The surface that this binder covers on bacterial 2-C-methyl-D-erythritol 2,4-cyclodiphosphate synthase is made of two helical stretches, neighbouring loops and a little of one strand. It is rich in glutamates, with tyrosines, isoleucines and a glutamine among them. The binder, an 82-residue minibinder, lays its second and third helices across this surface.

Target sequence: MVKTGIGYDVHPLAEGVTLIIGGVKIDSPRGSVGHSDGDVLFHAVVDALLGAANLGDIGQHFPSSDERWQGKESIHFLEHAAELIRKEGFEIDHIDSTVILEEPKLADIIPEMTYKISYTLQIEESAVSIKATTTDKMGFIGRGEGVGAVAVATISK

Starting binder sequence: NNAGMTEEEVDAEIEEIREAAKRMLRIARGQGPSEDWEQLIRNLRRLLRWAETSRNVRALRRALRVIERLLERLLAEKAAQQ

A model of the two together, with the target as the first chain:
Amino acid sequence: MVKTGIGYDVHPLAEGVTLIIGGVKIDSPRGSVGHSDGDVLFHAVVDALLGAANLGDIGQHFPSSDERWQGKESIHFLEHAAELIRKEGFEIDHIDSTVILEEPKLADIIPEMTYKISYTLQIEESAVSIKATTTDKMGFIGRGEGVGAVAVATISK
Amino acid sequence: NNAGMTEEEVDAEIEEIREAAKRMLRIARGQGPSEDWEQLIRNLRRLLRWAETSRNVRALRRALRVIERLLERLLAEKAAQQ
């Protein structure tokens, strides 16, 4: 049995905030704002995994009011999501994703993001696909006001 | 899910996976603090927990191989810095 899930996340960008995407700190004057480290890609992947297993969404599992997750980096959310998927008896087969960000360019960073997701999910690097694009200066992402990510997860049992 | 394996063979494979993970955990604990080594330790602990409840040898072996490659990469990076 093969199941798929989709995840979508956006965060505002603000000056003086650290930008972390895919577990990698990125040199940028603006970073993503959130209760966690604002890692939009990890959040989208968590939602995709949870959605594939019909386990709800990231907010249901990692609410900011839960002491277990207060102050935790998003890598911990991704680690826990993988554990939940496996407790349901699923294998994690593939992650596809796209980060939507006007600046900076991410192409040289994608291999390290792929590595981080692969290790965190304990799946082969070849099972993780990350793409990046802009909105060609259109909308809030194009104006540098936000960052987004979309992910698709394939799981099986 | 473990096509062609007896229950005894599955038990043996899981024990072997657990033993390998414990050896890697001892190595990782000796490397001092860093985010990468701490992540490896968490990955190994999660694999050991998973091996307590799962009989899926193929999936456990796959996870072990991924963790082995991370360990090899971190050791190589450390050696290059010395």

All the structures and outcomes described here are predictions from models, and none has been checked by experiment. Each round makes one or two substitutions in the template, meaning the best design so far, and compares the variant with it. Substituted positions always belong to the binder.

## Round 1: positions 39 and 47

With valine in place of Gln39 and tyrosine in place of Leu47, predicted target engagement is greatly improved over the starting design.

Both sit in helix 2. Gln39 rests against the target's Ile75 and hydrogen-bonds to its Thr120, whereas the nonpolar valine contacts Ile75 and Tyr119. Leu47 only grazes the target's Gln122, while the larger tyrosine lies against it. Better packing plausibly outweighs the loss of the hydrogen bond and of a salt bridge from binder Asp36 to target Lys116, although neither substitution can be credited alone. Both enter the template.

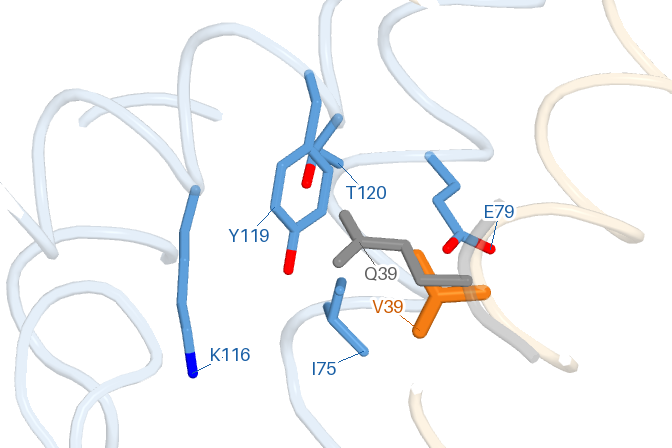
Valine (orange) in place of Gln39 (gray), with target residues in blue, including Ile75, Tyr119 and Thr120. Dashes in these pictures mark polar contacts in a single prediction; some don't hold up in repeat predictions, and the text doesn't count them.

## Round 2: positions 46 and 73

The modelled interaction between the target and the variant with lysine in place of Arg46 and tyrosine in place of Arg73 suffers badly.

In the template, Arg46 in helix 2 lies along the target's Glu79 and Glu83, forming a salt bridge with the latter. Arg73 in helix 3 pairs with the target's Glu112 and leans on its Tyr115. The variant cannot be placed reliably on the target, so there are no new contacts to explain the loss. The template stays as it is.

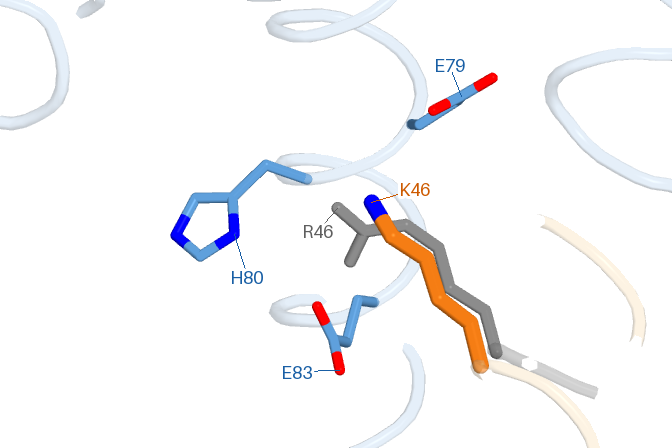
Lysine in place of Arg46, with target Glu79, His80 and Glu83.

## Round 3: position 70

The predicted outcome of phenylalanine in place of Leu70 is a large gain in binding.

Both side chains reach from helix 3 to the target's Tyr119. An aromatic ring offers the tyrosine a broader, flatter surface than leucine does, which may explain the gain. Elsewhere, binder Arg58 gains a salt bridge with target Glu91, and binder Val66 loses contact with Tyr119. Phe70 is carried forward.

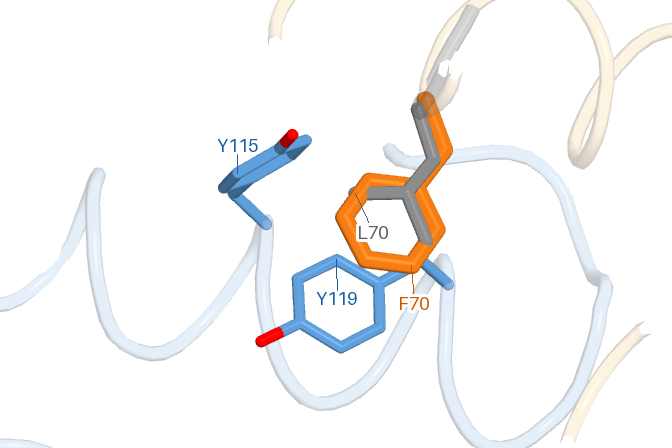
Phenylalanine in place of Leu70, with target Tyr115 and Tyr119.

## Round 4: position 46

With threonine in place of Arg46, computed engagement is reduced relative to the template.

Threonine still touches the target's Glu83 and adds a hydrogen bond to its Gln122, but gives up arginine's salt bridge with Glu83 and contact with Glu79. The bridge from binder Arg58 to target Glu91 also goes. A short, neutral side chain seems a poorer match for this acidic patch, and Arg46 stays.

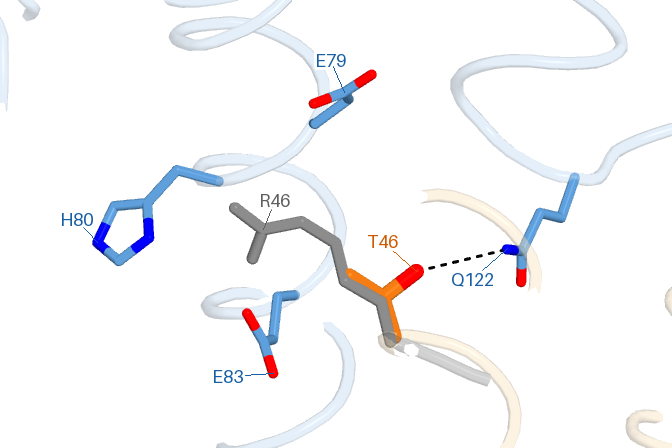
Threonine in place of Arg46, with target Glu79, Glu83 and Gln122.

## Round 5: position 47

The predicted interaction of the variant carrying asparagine in place of Tyr47 is essentially unaffected.

Tyrosine lies against the target's Gln122, which asparagine hardly reaches. That contact therefore appears dispensable, hinting that Val39 matters more in the pair from round 1. With no advantage to the change, the template keeps Tyr47.

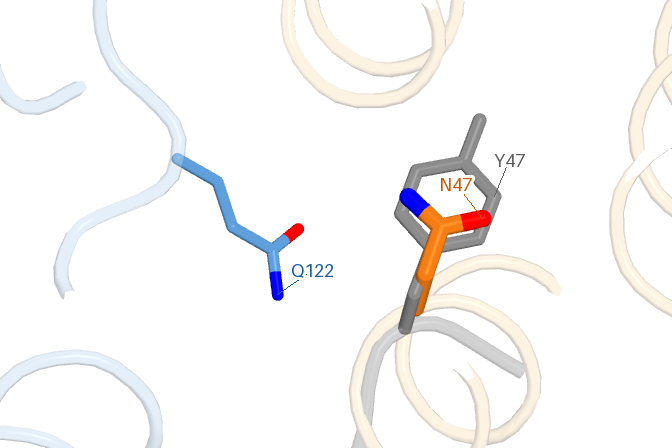
Asparagine in place of Tyr47, with target Gln122.

## Round 6: position 66

The expected outcome of alanine in place of Val66 is a large loss of binding.

This helix 3 valine nestles against the target loop formed by Gln122, Ile123 and Glu124. Alanine, with only a methyl group, no longer reaches Glu124 and probably leaves the space underfilled. New hydrogen bonds from binder Arg62 to the backbone of target Ile92 and Asp93 do not compensate. Val66 is retained.

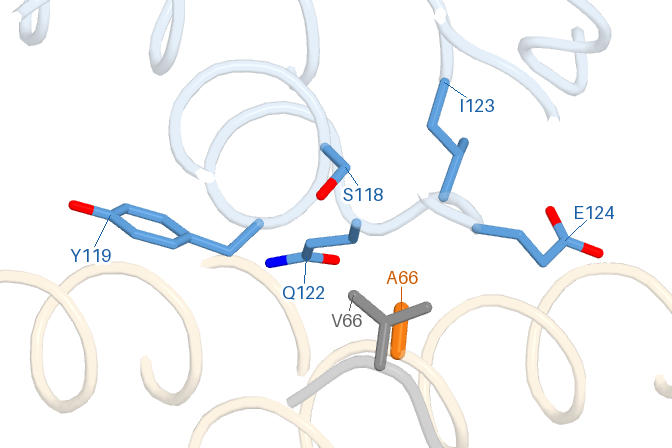
Alanine in place of Val66, with target Gln122, Ile123 and Glu124.

## Round 7: position 73

Histidine in place of Arg73 leaves modelled engagement comparable to that of the template.

Histidine preserves the contact with the target's Tyr115 but loses the salt bridge to its Glu112. That bridge seems to contribute little, as is common when water competes for both charged partners. Arg73 remains in the template.

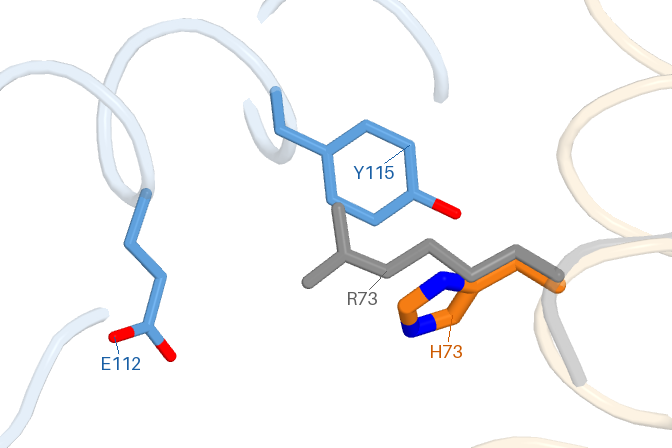
Histidine in place of Arg73, with target Glu112 and Tyr115.

## Round 8: positions 46 and 70

With glutamine in place of Arg46 and leucine in place of Phe70, the predicted interaction suffers severely.

Glutamine touches the target's Glu83 and hydrogen-bonds to the backbone of its Glu79, but cannot form arginine's salt bridge. Leucine still meets the target's Tyr119, though without a ring. Rounds 3 and 4 suggest that both substitutions cost something, in proportions this variant cannot reveal. Neither is kept.

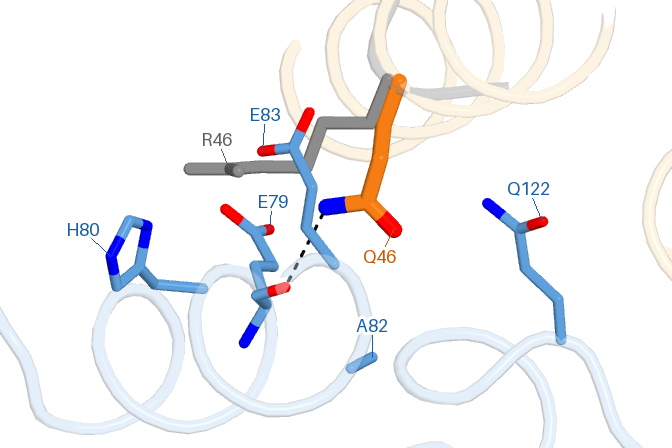
Glutamine in place of Arg46, with target Glu79, Glu83 and Gln122.

## Round 9: position 43

The computed outcome of arginine in place of Asn43 is a large loss of binding.

From helix 2, Asn43 hydrogen-bonds to the backbone of the target's Tyr119, while its own backbone bonds to the target's Gln122. The arginine variant yields no trustworthy bound arrangement. One possibility is that a long, charged side chain cannot fit where the compact amide does. The template keeps Asn43.

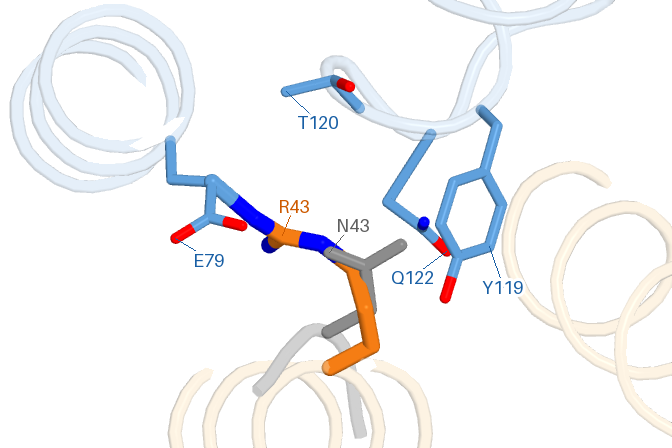
Arginine in place of Asn43, with target Tyr119, Thr120 and Gln122.

## Round 10: position 67

With glutamine in place of Ile67, predicted engagement improves relative to the template.

Isoleucine in helix 3 simply rests on the target's Gln122. Glutamine keeps that contact and adds a hydrogen bond to the backbone of target Tyr119, which a hydrocarbon side chain cannot make and which may account for the gain. Binder Ala63 now meets Gln122, and binder Val66 regains Tyr119. Meanwhile, binder Arg46 trades its salt bridge with target Glu83 for a hydrogen bond to the backbone of target Thr120. Gln67 joins the template.

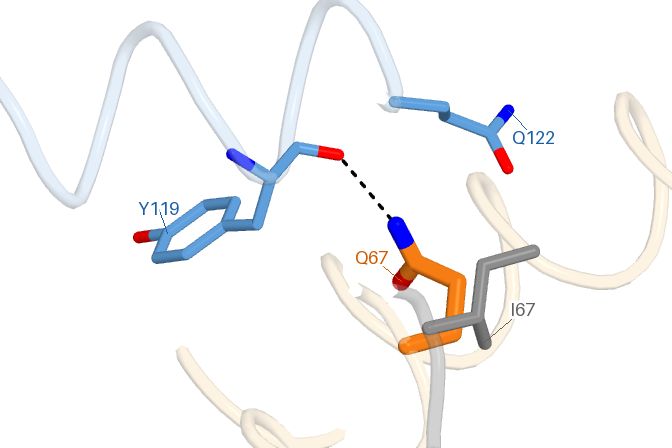
Glutamine in place of Ile67, with target Tyr119 and Gln122.

## Round 11: positions 69 and 70

The modelled interaction of the variant with glutamate in place of Arg69 and leucine in place of Phe70 suffers greatly.

Position 69 in helix 3 only brushes the target's Tyr115 with either side chain. Leucine at 70 keeps the contact with target Tyr119 and even adds Tyr115, so touching more residues need not mean fitting better. Given round 3, the missing ring is a likely cause, though reversing a charge near an acidic surface may contribute. Both substitutions are dropped.

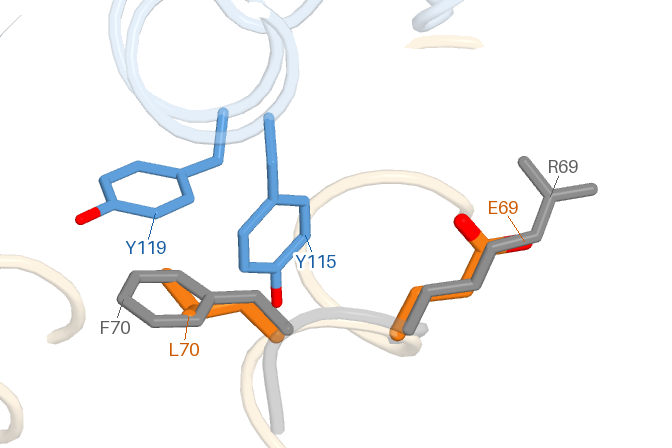
Leucine in place of Phe70 and glutamate in place of Arg69, with target Tyr115 and Tyr119.

## Round 12: position 66

The predicted outcome of alanine in place of Val66, now in the template containing Gln67, is again a large loss of binding.

Alanine holds on to the target's Gln122 and Ile123 but loses its Tyr119 and Glu124. Binder Tyr47 and Ala63 also slip off Gln122. The same result in two templates strengthens the inference that valine's bulk is needed, and Val66 stays.

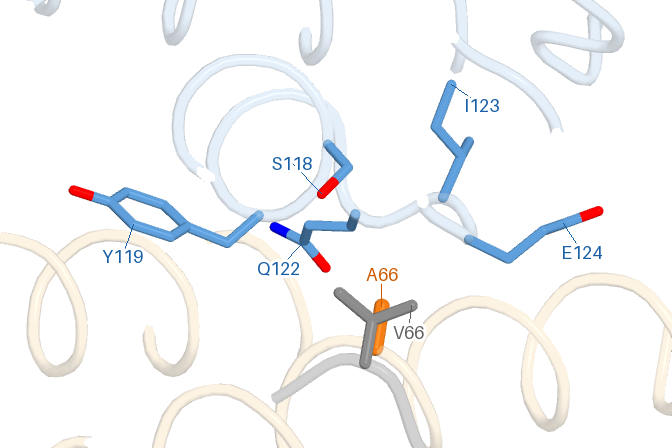
Alanine in place of Val66, with target Tyr119, Gln122, Ile123 and Glu124.

## Round 13: position 58

With histidine in place of Arg58, expected engagement is comparable to that of the template.

Although this helix 3 arginine pairs with the target's Glu91 in some earlier designs, it has no lasting contact in the current template, and neither does histidine. There appears to be little to lose or gain here. The template is unchanged.

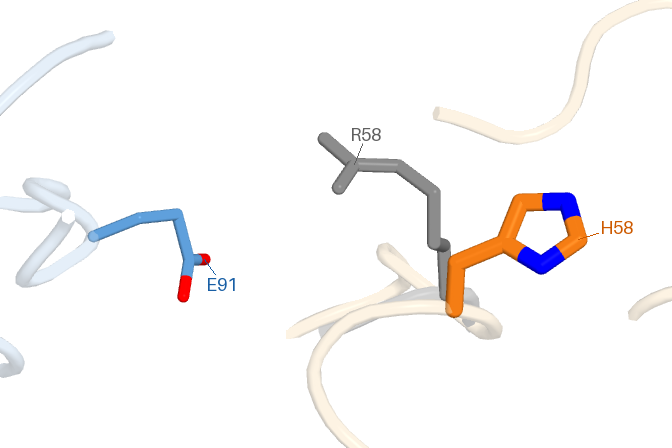
Histidine in place of Arg58, with target Glu91.

## Round 14: positions 49 and 70

With serine in place of Arg49 and isoleucine in place of Phe70, the computed interaction suffers heavily.

Arg49 in helix 2 forms a salt bridge with the target's Glu83, whereas the short serine finds no stable partner. Isoleucine still touches the target's Tyr119 but, like leucine, lacks an aromatic face. Either the lost charge or the lost ring could be responsible, or both. Neither substitution is carried forward.

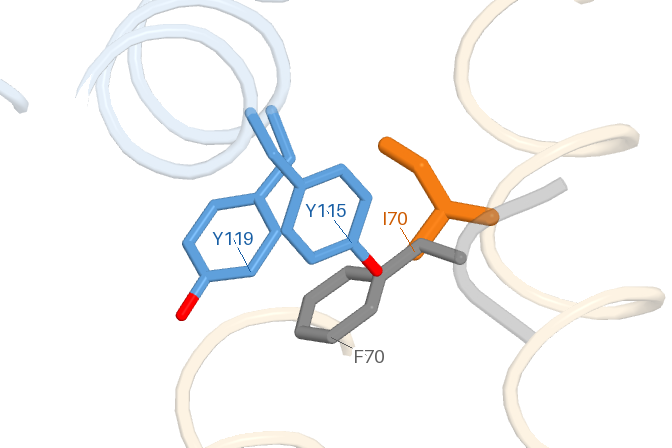
Isoleucine in place of Phe70, with target Tyr115 and Tyr119.

## Round 15: position 50

The modelled outcome of aspartate in place of Trp50 is a loss of binding.

Tryptophan in helix 2 lies against the target's Arg86. Aspartate might look like a natural partner for arginine, yet it touches Arg86 without forming a salt bridge. Hydrogen bonds from binder Asn43 to target Gln122 and from binder Asn56 to target Glu91 also disappear. The broad indole ring probably supports the arginine better, and Trp50 is retained.

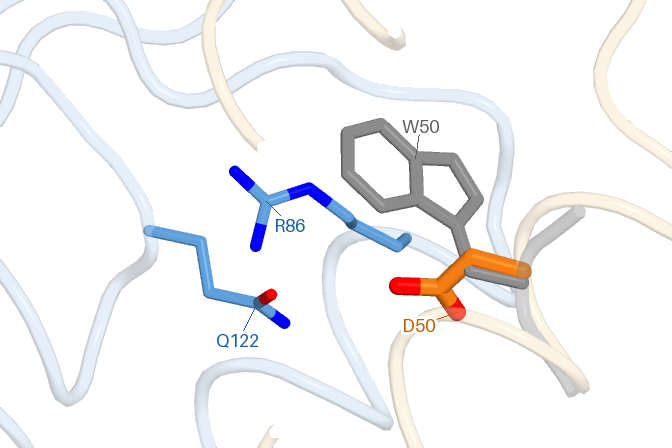
Aspartate in place of Trp50, with target Arg86 and Gln122.

## Round 16: position 42

With tyrosine in place of Arg42, predicted engagement is sharply reduced relative to the template.

This helix 2 arginine runs along the target's His76 and Glu79 and forms a salt bridge with Glu79. Tyrosine touches and hydrogen-bonds to Glu79, but loses the charge pairing and the His76 contact. Binder Val39 also parts from target Ile75, and binder Arg46 from target Glu83, suggesting that Arg42 helps seat this stretch of helix. It stays in the template.

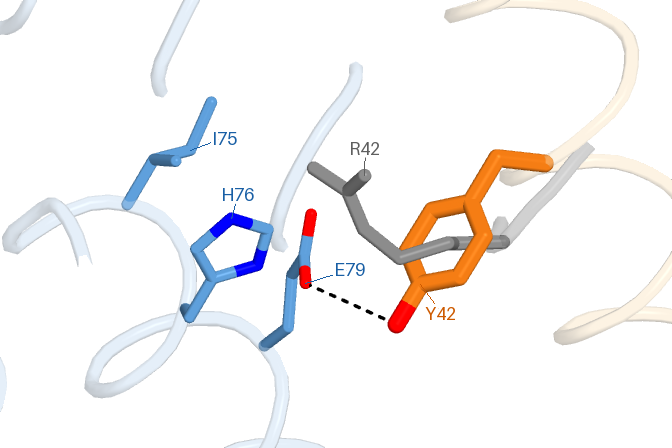
Tyrosine in place of Arg42, with target Ile75, His76 and Glu79.

## Round 17: positions 39 and 43

The expected interaction of the variant with serine in place of Val39 and tyrosine in place of Asn43 suffers badly.

Serine gives up valine's contacts with the target's Ile75 and Tyr119. Tyrosine spreads over the target's Glu79, Tyr119 and Thr120 and hydrogen-bonds to Glu79 and Thr120, but lacks asparagine's bond to the Tyr119 backbone. The new contacts apparently cannot replace the old ones, although the effects of the two substitutions cannot be separated. Both are set aside.

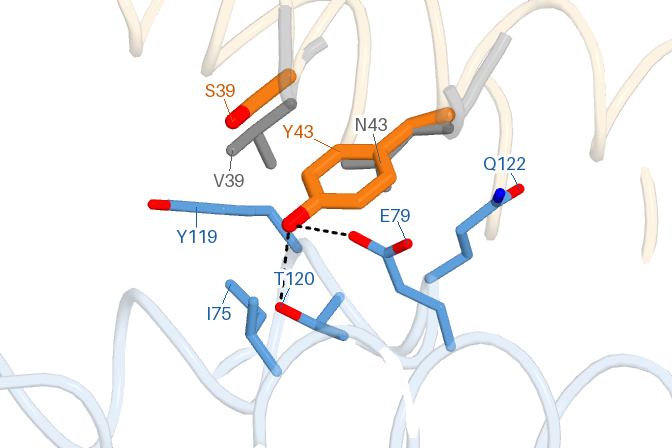
Tyrosine in place of Asn43 and serine in place of Val39, with target Ile75, Glu79, Tyr119 and Thr120.

## Round 18: position 42

The predicted outcome of lysine in place of Arg42 is a large loss of binding.

Lysine keeps the salt bridge with the target's Glu79 but not arginine's close packing against His76 and Glu79. As with tyrosine, binder Val39 and Arg46 lose their contacts with target Ile75 and Glu83, respectively. Positive charge alone thus seems insufficient, and the flat guanidinium group probably matters for its shape too. Arg42 is kept.

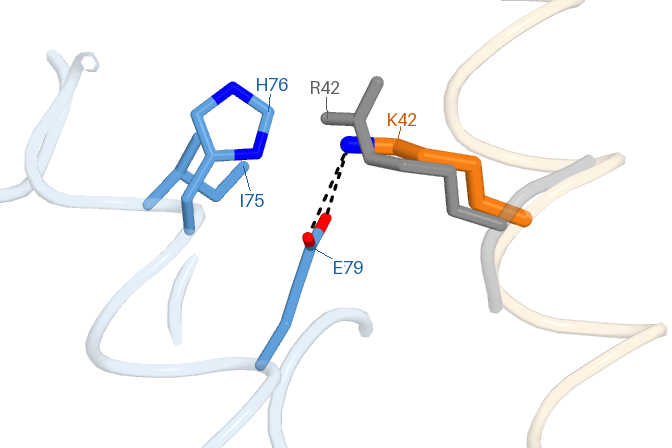
Lysine in place of Arg42, with target Ile75, His76 and Glu79.

## Round 19: position 66

With leucine in place of Val66, computed engagement is reduced relative to the template.

Leucine still covers the target's Gln122, Ile123 and Glu124 but misses its Tyr119, and binder Ala59 loses contact with target Glu91. Together with the steeper losses for alanine, this suggests a space suited to valine's size and branching. Val66 remains.

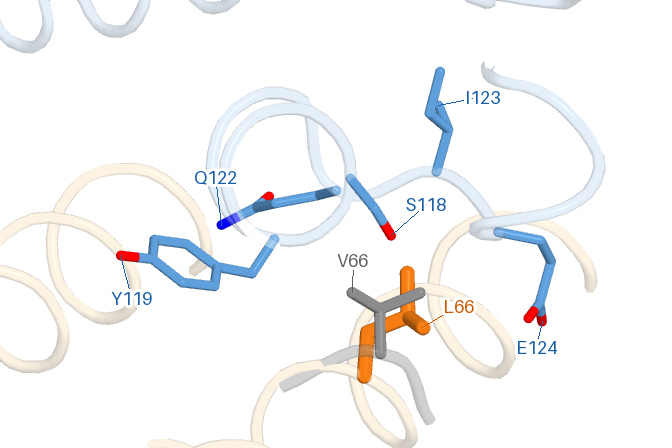
Leucine in place of Val66, with target Tyr119, Gln122, Ile123 and Glu124.

## The resulting design

The best design of the series is the template from round 10, which carries Val39, Tyr47, Gln67 and Phe70 and is predicted to bind far better than the starting design. Its interface is modelled with confidence.

Final binder sequence: NNAGMTEEEVDAEIEEIREAAKRMLRIARGQGPSEDWEVLIRNLRRYLRWAETSRNVRALRRALRVQERFLERLLAEKAAQQ

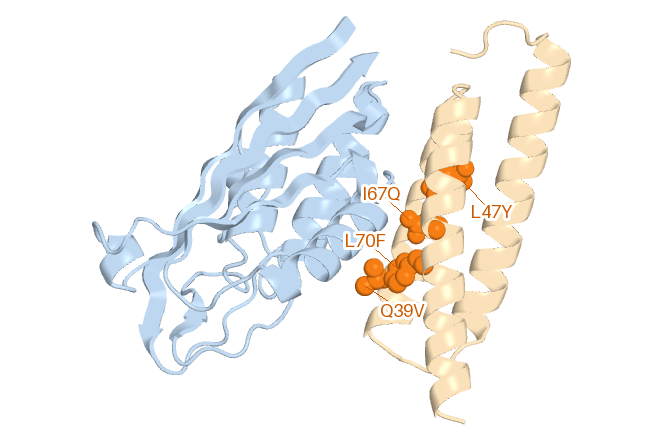
The whole final complex, with the target in pale blue, the binder in pale orange and the side chains that differ from the start as orange spheres.

## What this target wants from a binder

The predictions favor a binder that closely surrounds the target's Tyr119 and its loop from Gln122 to Glu124. On helix 3, that means an aromatic ring at 70, valine at 66 and a glutamine at 67 that can hydrogen-bond to the target's backbone. On helix 2, it means a compact asparagine at 43 bonding to the same backbone and probably a small hydrophobic residue at 39, although that position is never varied alone.

Along the target helix bearing Glu79, Glu83 and Arg86, the predictions favor arginines at binder positions 42 and 46, possibly another at 49, and tryptophan at 50. Binder positions 47, 58 and 73 each tolerate the one substitution tried there alone.

The changes to avoid, according to the models, are an aliphatic residue at 70, a smaller or longer side chain at 66, a bulky one at 43, a neutral and shorter one at 46, aspartate at 50, and tyrosine or even lysine at 42. On this surface, matching charge or adding contacts is not enough for predicted binding unless the shape of the side chain also fits.